# Mutating a minibinder against methylated-DNA--protein-cysteine methyltransferase

Target sequence: MKNAFYYETKIGKLGIVENGVGITHIYFGEVIPKDINLVETPLLKKASEQLKEYFDGKRKTFDLPLIPQGTDFQQSVWRSLQEIPYGKTCTYKEVAICVGNEKASRAVGMANNRNPIPIFIPCHRVIGASGKLVGYAGGIGIKEKLLEIESVTILSN

Starting binder: SKRKKELKKELKEKFLKKLREGVSENARELYEELYGKSEEEIKKGIDEIEEDEELELILEYVESQ

In silico complex, binder last:
Amino acid sequence: MKNAFYYETKIGKLGIVENGVGITHIYFGEVIPKDINLVETPLLKKASEQLKEYFDGKRKTFDLPLIPQGTDFQQSVWRSLQEIPYGKTCTYKEVAICVGNEKASRAVGMANNRNPIPIFIPCHRVIGASGKLVGYAGGIGIKEKLLEIESVTILSN
Amino acid sequence: SKRKKELKKELKEKFLKKLREGVSENARELYEELYGKSEEEIKKGIDEIEEDEELELILEYVESQ
């Protein structure tokens, strides 16, 4: 059974979903599928508390069970994203090297964009080769805010 | 190989069809970073992909849009 709850944050309303074992999704905005039970479970409360600490600049890593669903390749990309330190960034090519296929940067970009648990799996820390921000599920504005929280200097425009 | 050429042809057709039909700003920005802005740049980017597995994954992504 999936459970979800909404939280107001510095970047807007977030929906967090869990399945009794771990966190499965974060949605930007009030868009949680209606077949999901809206109840704040202990796991969701723990996730929200860690998220608040992150937005307050007091937490750099998360201690939560994450259960993203996807292909083996997507899973390898999402695991590699979790190795990018708070306050650091990688290019799409650097992530491709990390997953063992330096020629897969385009597929890495697609997998990064399909990350179901943004923030907890830090897809916002992947940037273009020029240092510019591109493509983010919640929009470039949210990506900019997350990187600003982490004190990352971004080449804009 | 013949399979790789067929995958590339299919991906080019579907990718460009999706762009013509319209994609979100988020998707367009990502596609421009990874492939380029023009249809010729996108075709060239697809032609540069060496692994059948990568072509298949990208095709699945494009079809799920």

All structures and binding outcomes here are computer predictions, not measurements.

## Trial 1: E54I

Is binding to the target enhanced by E54I?

Prediction: No, it is essentially unaltered. The starting binder has no reliable placement on the target, and replacing this helix 4 glutamate with hydrophobic isoleucine does not give it one. The starting sequence remains the working design.

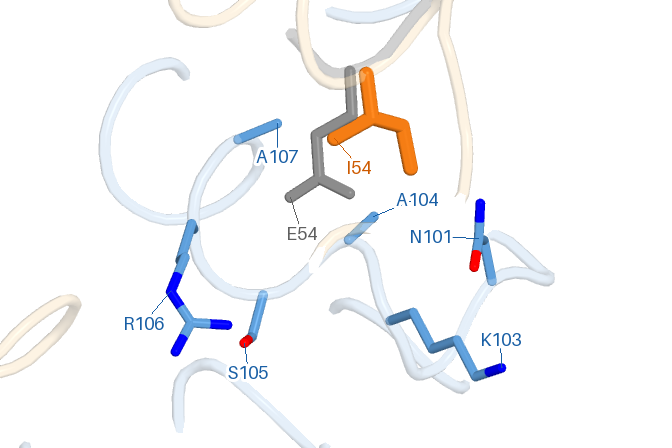
E54I, with the old side chain in gray, the new one in orange, and target residues N101 and K103 to A107 in blue. Here and below, any dashes link polar atoms that lie close in one sampled model; the text counts only contacts that most of the models share.

## Trial 2: E50W

Is E50W expected to be affinity-enhancing or affinity-reducing?

Prediction: It is expected to be reducing. A bulky aromatic replaces an acid in a binder loop, but neither version docks convincingly, so contacts cannot explain the decline. The mutation is dropped.

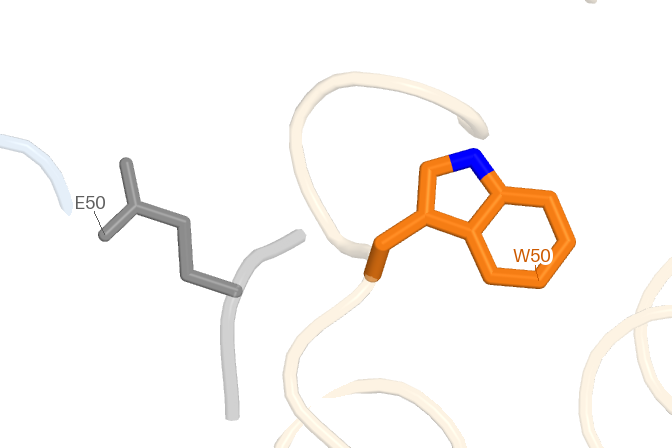
E50W, with the old binder overlaid on the new pose and no target residue near enough to show.

## Trial 3: L57V

Is L57V bad news for binding?

Prediction: No, good news: binding rises sharply. The previously unsettled binder takes up a defined position, with V57 in helix 4 against target Q74 and A111. Valine is one carbon smaller than leucine, which may let the helix sit closer. L57V enters the working design.

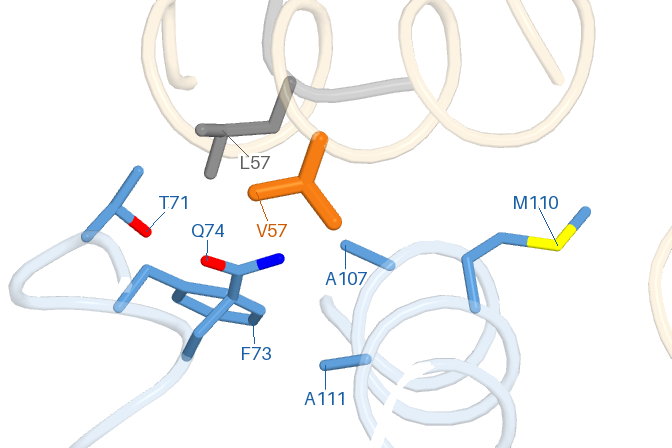
L57V among target T71, F73, Q74, A107, M110 and A111.

## Trial 4: V57M

If we swap in V57M, does the binder hold onto the target any differently?

Prediction: Yes, it loses much of its hold. Methionine meets target F73 and A107 instead of Q74 and A111. Binder L30 gains target G135, while binder I58 loses target R106. Like leucine, methionine may be too long for this spot. V57 stays.

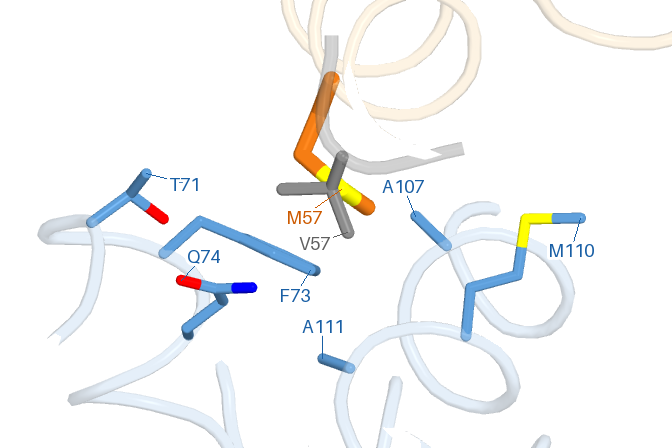
V57M beside target F73, Q74, A107 and A111.

## Trial 5: G45Q and E54Q

How do G45Q and E54Q alter the way the binder recognises the target?

Prediction: Recognition improves. In helix 3, G45 only grazes target R106, whereas Q45 hydrogen-bonds to it through both backbone and side chain. Q54 keeps the glutamate's packing against target F73, A104 and A107 but lacks its hydrogen bond to N101.

Elsewhere, binder L30 gains target G109, binder L34 loses a backbone hydrogen bond to target R106, and binder E50 loses a salt bridge to target K103. This trial alone cannot divide the credit, and both mutations are carried forward.

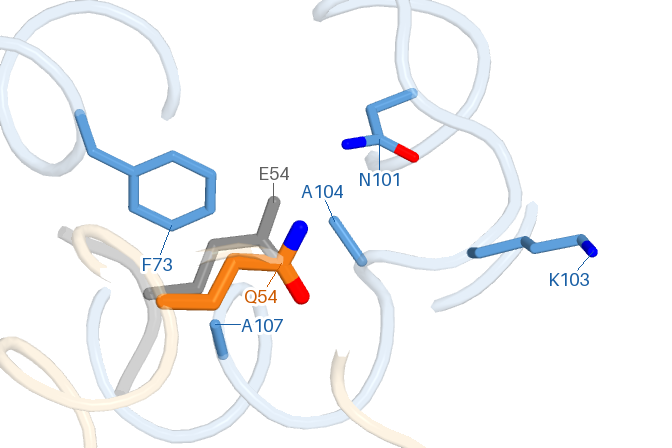
E54Q with target F73, N101, K103, A104 and A107.

## Trial 6: Q54M

Would Q54M likely compromise the binder's hold on the target?

Prediction: Yes, likely compromising it severely. Q54 rests against target F73, A104 and A107, but with methionine the binder has no dependable placement. The side chains are similar in length, suggesting that glutamine's polar amide matters. Q54 stays.

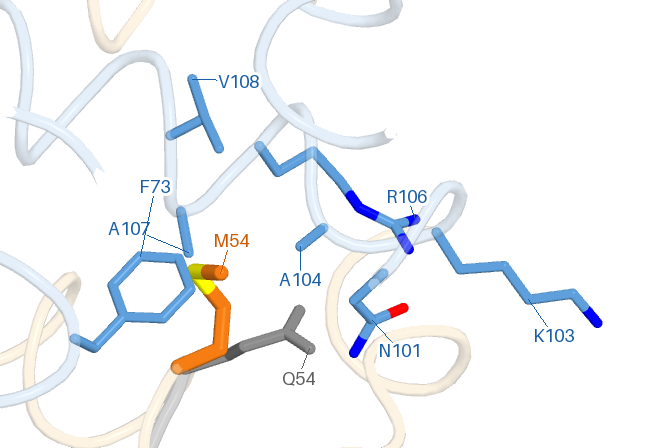
Q54M overlaid on the earlier pose, near target F73, N101, A104 and A107.

## Trial 7: Q54E

Is binding to the target enhanced by Q54E?

Prediction: No, it is greatly diminished. Glutamate regains the hydrogen bond to target N101 and keeps A104 and A107, but loses F73. Binder N26 also loses its hydrogen bond to target N113, and binder L30 leaves target G109. This reversal isolates position 54: with Q45 present, the neutral amide is favored over the acid, and it is retained.

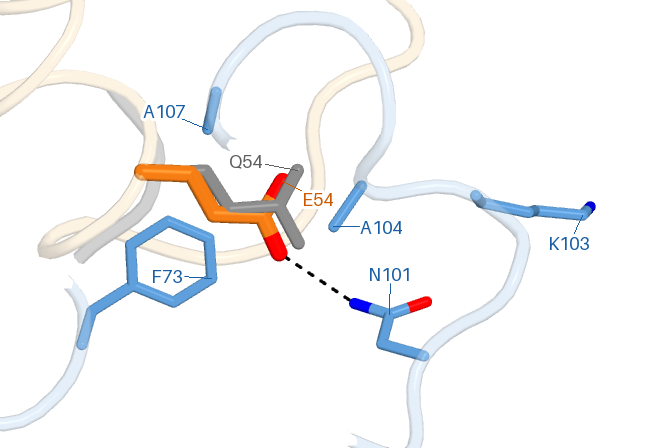
Q54E amid target F73, N101, K103, A104 and A107.

## Trial 8: Y35F

Is Y35F expected to be affinity-enhancing or affinity-reducing?

Prediction: It is expected to be enhancing. Either ring at this helix 2 position lies against target R106 and M110, and binder N26 loses its hydrogen bond to target N113, so the contacts do not explain the gain. Perhaps tyrosine's hydroxyl is costly to bury without a partner. Y35F joins the working design.

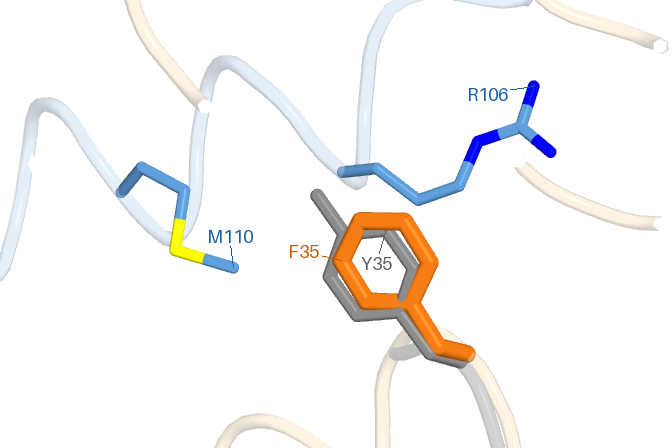
Y35F next to target R106 and M110.

## Trial 9: I58R

Is I58R bad news for binding?

Prediction: Yes, binding suffers badly. I58 in helix 4 nestles against target R106, A107 and M110; with arginine, the binder cannot be placed reliably. A long, positive side chain probably disrupts the hydrophobic fit and repels target R106. I58 is kept.

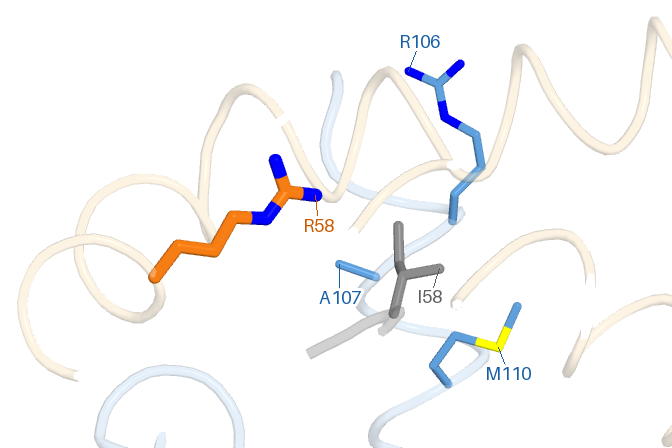
I58R superimposed on the earlier pose, with target R106, A107 and M110.

## Trial 10: E53D

If we swap in E53D, does the binder hold onto the target any differently?

Prediction: Not really; it holds about as before. E53 in helix 4 leans on target F73, which the shorter aspartate only brushes. Meanwhile, binder Q54 picks up target F73 and binder L34 reaches target S105, possibly compensating. The working design keeps E53.

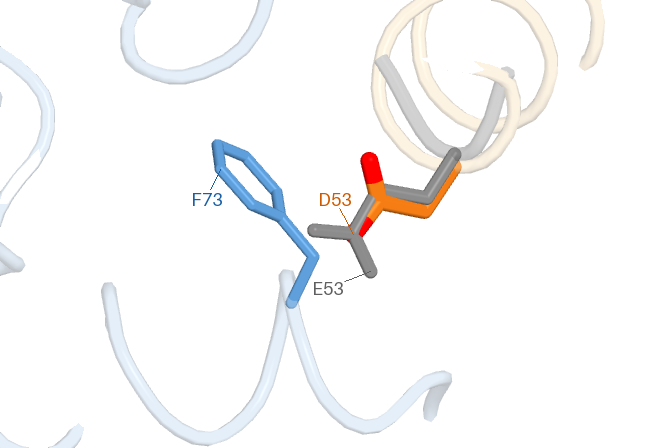
E53D beside target F73.

## Trial 11: F35L and I49E

How do F35L and I49E alter the way the binder recognises the target?

Prediction: Recognition worsens greatly. Binder F35 and the loop residue I49 both touch target R106, and F35 also meets target M110. The double mutant has no clear docking position. Losing the ring, charging the loop, or both could be responsible. Neither mutation is kept.

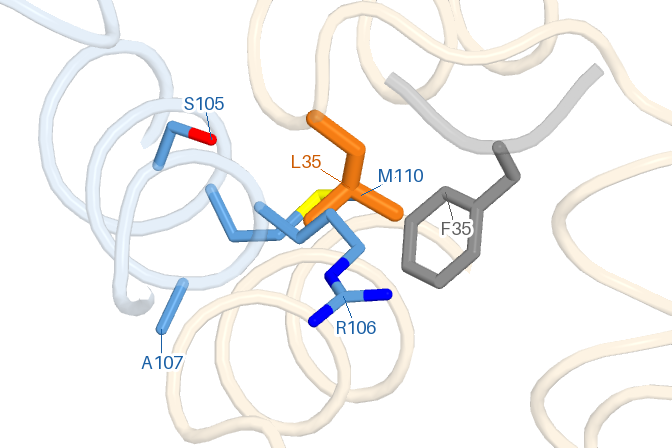
F35L overlaid on the earlier pose, near target S105, R106, A107 and M110.

## Trial 12: E33A

Would E33A likely compromise the binder's hold on the target?

Prediction: Yes, likely by a wide margin. E33 in helix 2 lies along target Y92, G128 and V134 and hydrogen-bonds to the backbone of A129. Alanine retains only V134, apparently lacking both the reach and the polar tip. Among other shifts, binder L30 loses target Y92 and binder N26 regains its hydrogen bond to target N113. E33 stays.

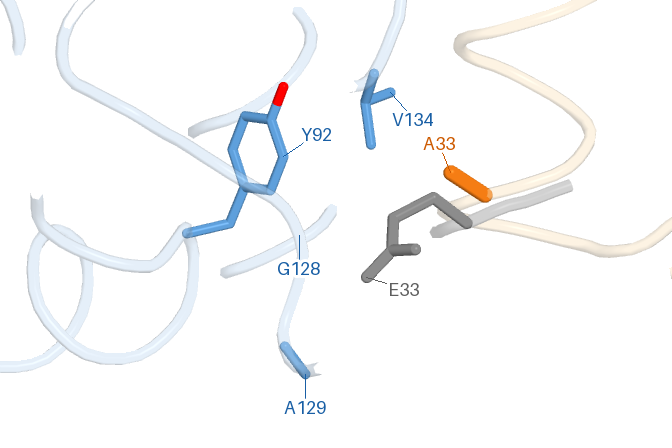
E33A with target Y92, G128, A129 and V134.

## Trial 13: E33M

Is binding to the target enhanced by E33M?

Prediction: No, it is greatly diminished. Methionine preserves contact with target Y92 and V134 but gives up G128 and the A129 hydrogen bond. Although some contacts form elsewhere, binder L30 and L34 both part from target Y92. Length alone seems insufficient, pointing to a role for the carboxylate. The mutation is dropped.

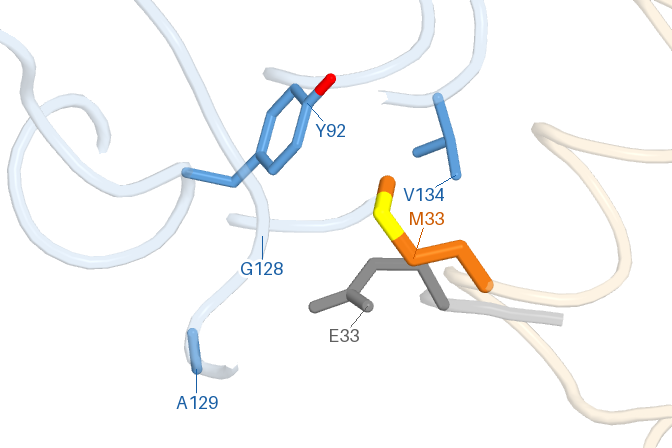
E33M near target Y92, G128, A129 and V134.

## Trial 14: Q54W and V57I

Are Q54W and V57I together expected to be affinity-enhancing or affinity-reducing?

Prediction: They are expected to be strongly reducing. In the current working design, Q54 touches target A104 and A107, and V57 touches target F73. Enlarging both leaves the binder without a trustworthy placement. Crowding is plausible, but neither mutation can be blamed individually. Both are discarded.

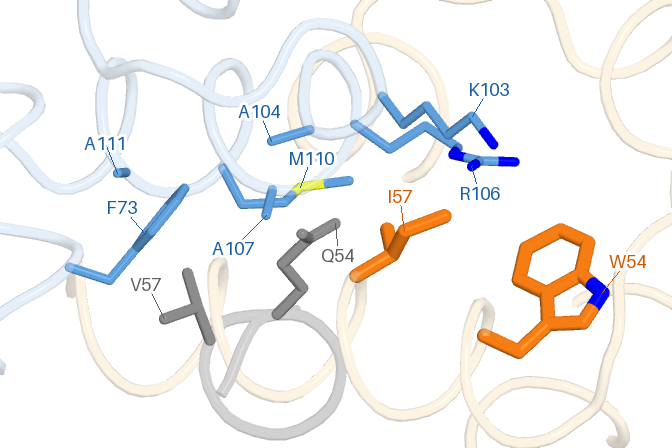
Q54W and V57I superimposed on the earlier pose, near target F73, A104, A107 and A111.

## Trial 15: E60W

Is E60W bad news for binding?

Prediction: Yes, binding suffers heavily. E60 in helix 4 hydrogen-bonds to target Q74 and forms a salt bridge with target R114. Tryptophan merely rests against that arginine. Binder N26 recovers its hydrogen bond to target N113, but this apparently cannot offset the lost polar pairing. E60 is retained.

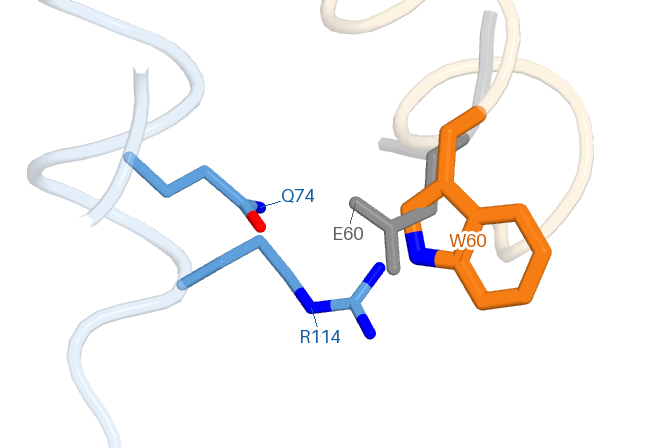
E60W with target Q74 and R114.

## Trial 16: E33L and E53L

If we swap in E33L and E53L, does the binder hold onto the target any differently?

Prediction: Yes, it loses much of its hold. E33 bonds to the backbone of target A129 and E53 touches target F73; with leucines, no convincing complex emerges. The earlier position 33 results make E33L a suspect, though E53L may contribute. The working design is unchanged.

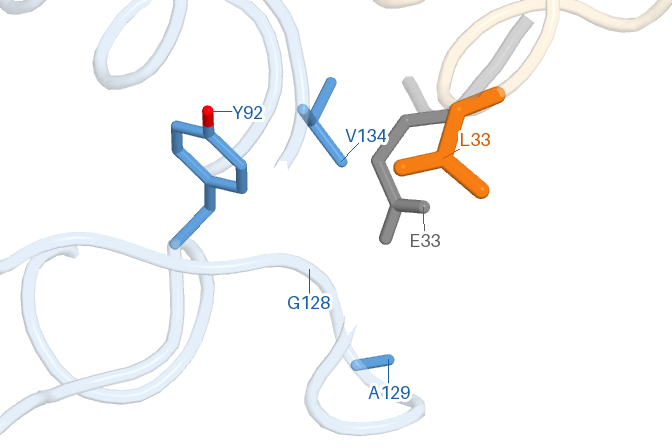
E33L overlaid on the earlier pose, with target Y92, G128, A129 and V134.

## Trial 17: I49Q

How does I49Q alter the way the binder recognises the target?

Prediction: Recognition worsens sharply. I49 lies against target R106, and with polar glutamine the binder's position becomes uncertain. Isoleucine may cover the arginine's nonpolar stem or steady the binder's own loop. I49 stays.

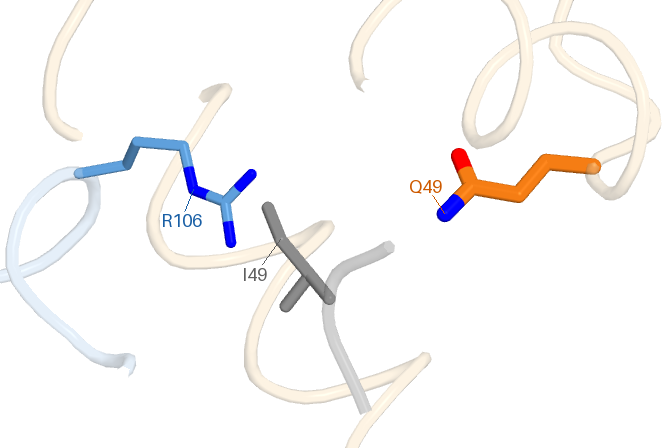
I49Q superimposed on the earlier pose, beside target R106.

## Trial 18: Q54E

Would Q54E, now alongside F35, likely compromise the binder's hold on the target?

Prediction: Yes, likely compromising it. Both side chains touch target A104 and A107, so local contacts offer no explanation. Binder E60 loses its hydrogen bond to target Q74, while binder N26 and E50 gain polar links to target N113 and K103, respectively. The direction agrees with trial 7, though the drop is smaller. Q54 is kept.

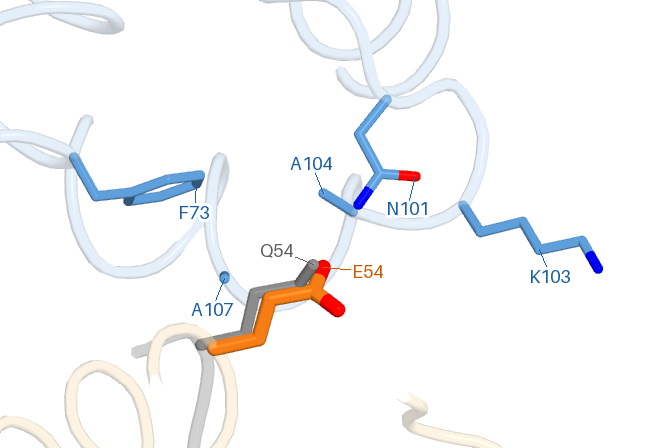
Q54E with target F73, N101, K103, A104 and A107.

## The best design

The best design carries Y35F, G45Q, E54Q and L57V. It has a confidently modelled interface and is predicted to bind far better than the starting binder.

Final sequence: SKRKKELKKELKEKFLKKLREGVSENARELYEELFGKSEEEIKKQIDEIEEDEQLEVILEYVESQ

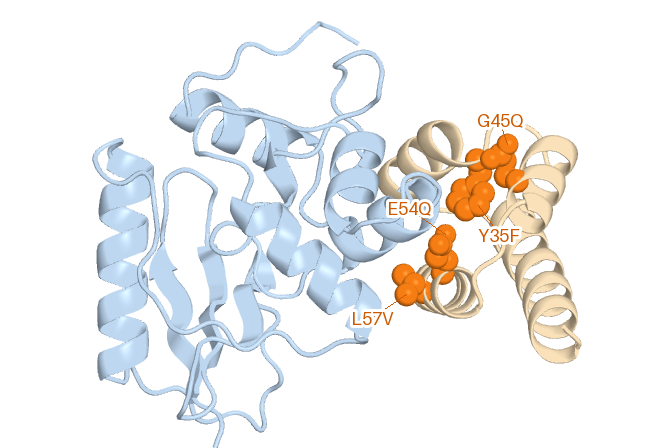
The whole final complex, with the target in pale blue, the binder in pale orange and the side chains that differ from the start as orange spheres.

## What this target wants from a binder

The predictions favor hydrophobic side chains around target R106 and M110: phenylalanine at binder position 35 and isoleucine at 49 and 58. Binder L30, Y31, L34 and Y61 extend this packing, while Q45 and E48 offer polar partners to target R106, although none of these is tested alone.

Facing target F73 and the nearby alanines, they favor a neutral glutamine at binder position 54 and a compact valine at 57, while position 53 accepts either acid. They also favor glutamate at 33, to reach the backbone of target A129, and at 60, to pair with target Q74 and R114.

The modelled results argue against longer side chains at binder position 57, glutamate or methionine at 54, arginine at 58, glutamine at 49, and hydrophobic replacements for E33 or E60.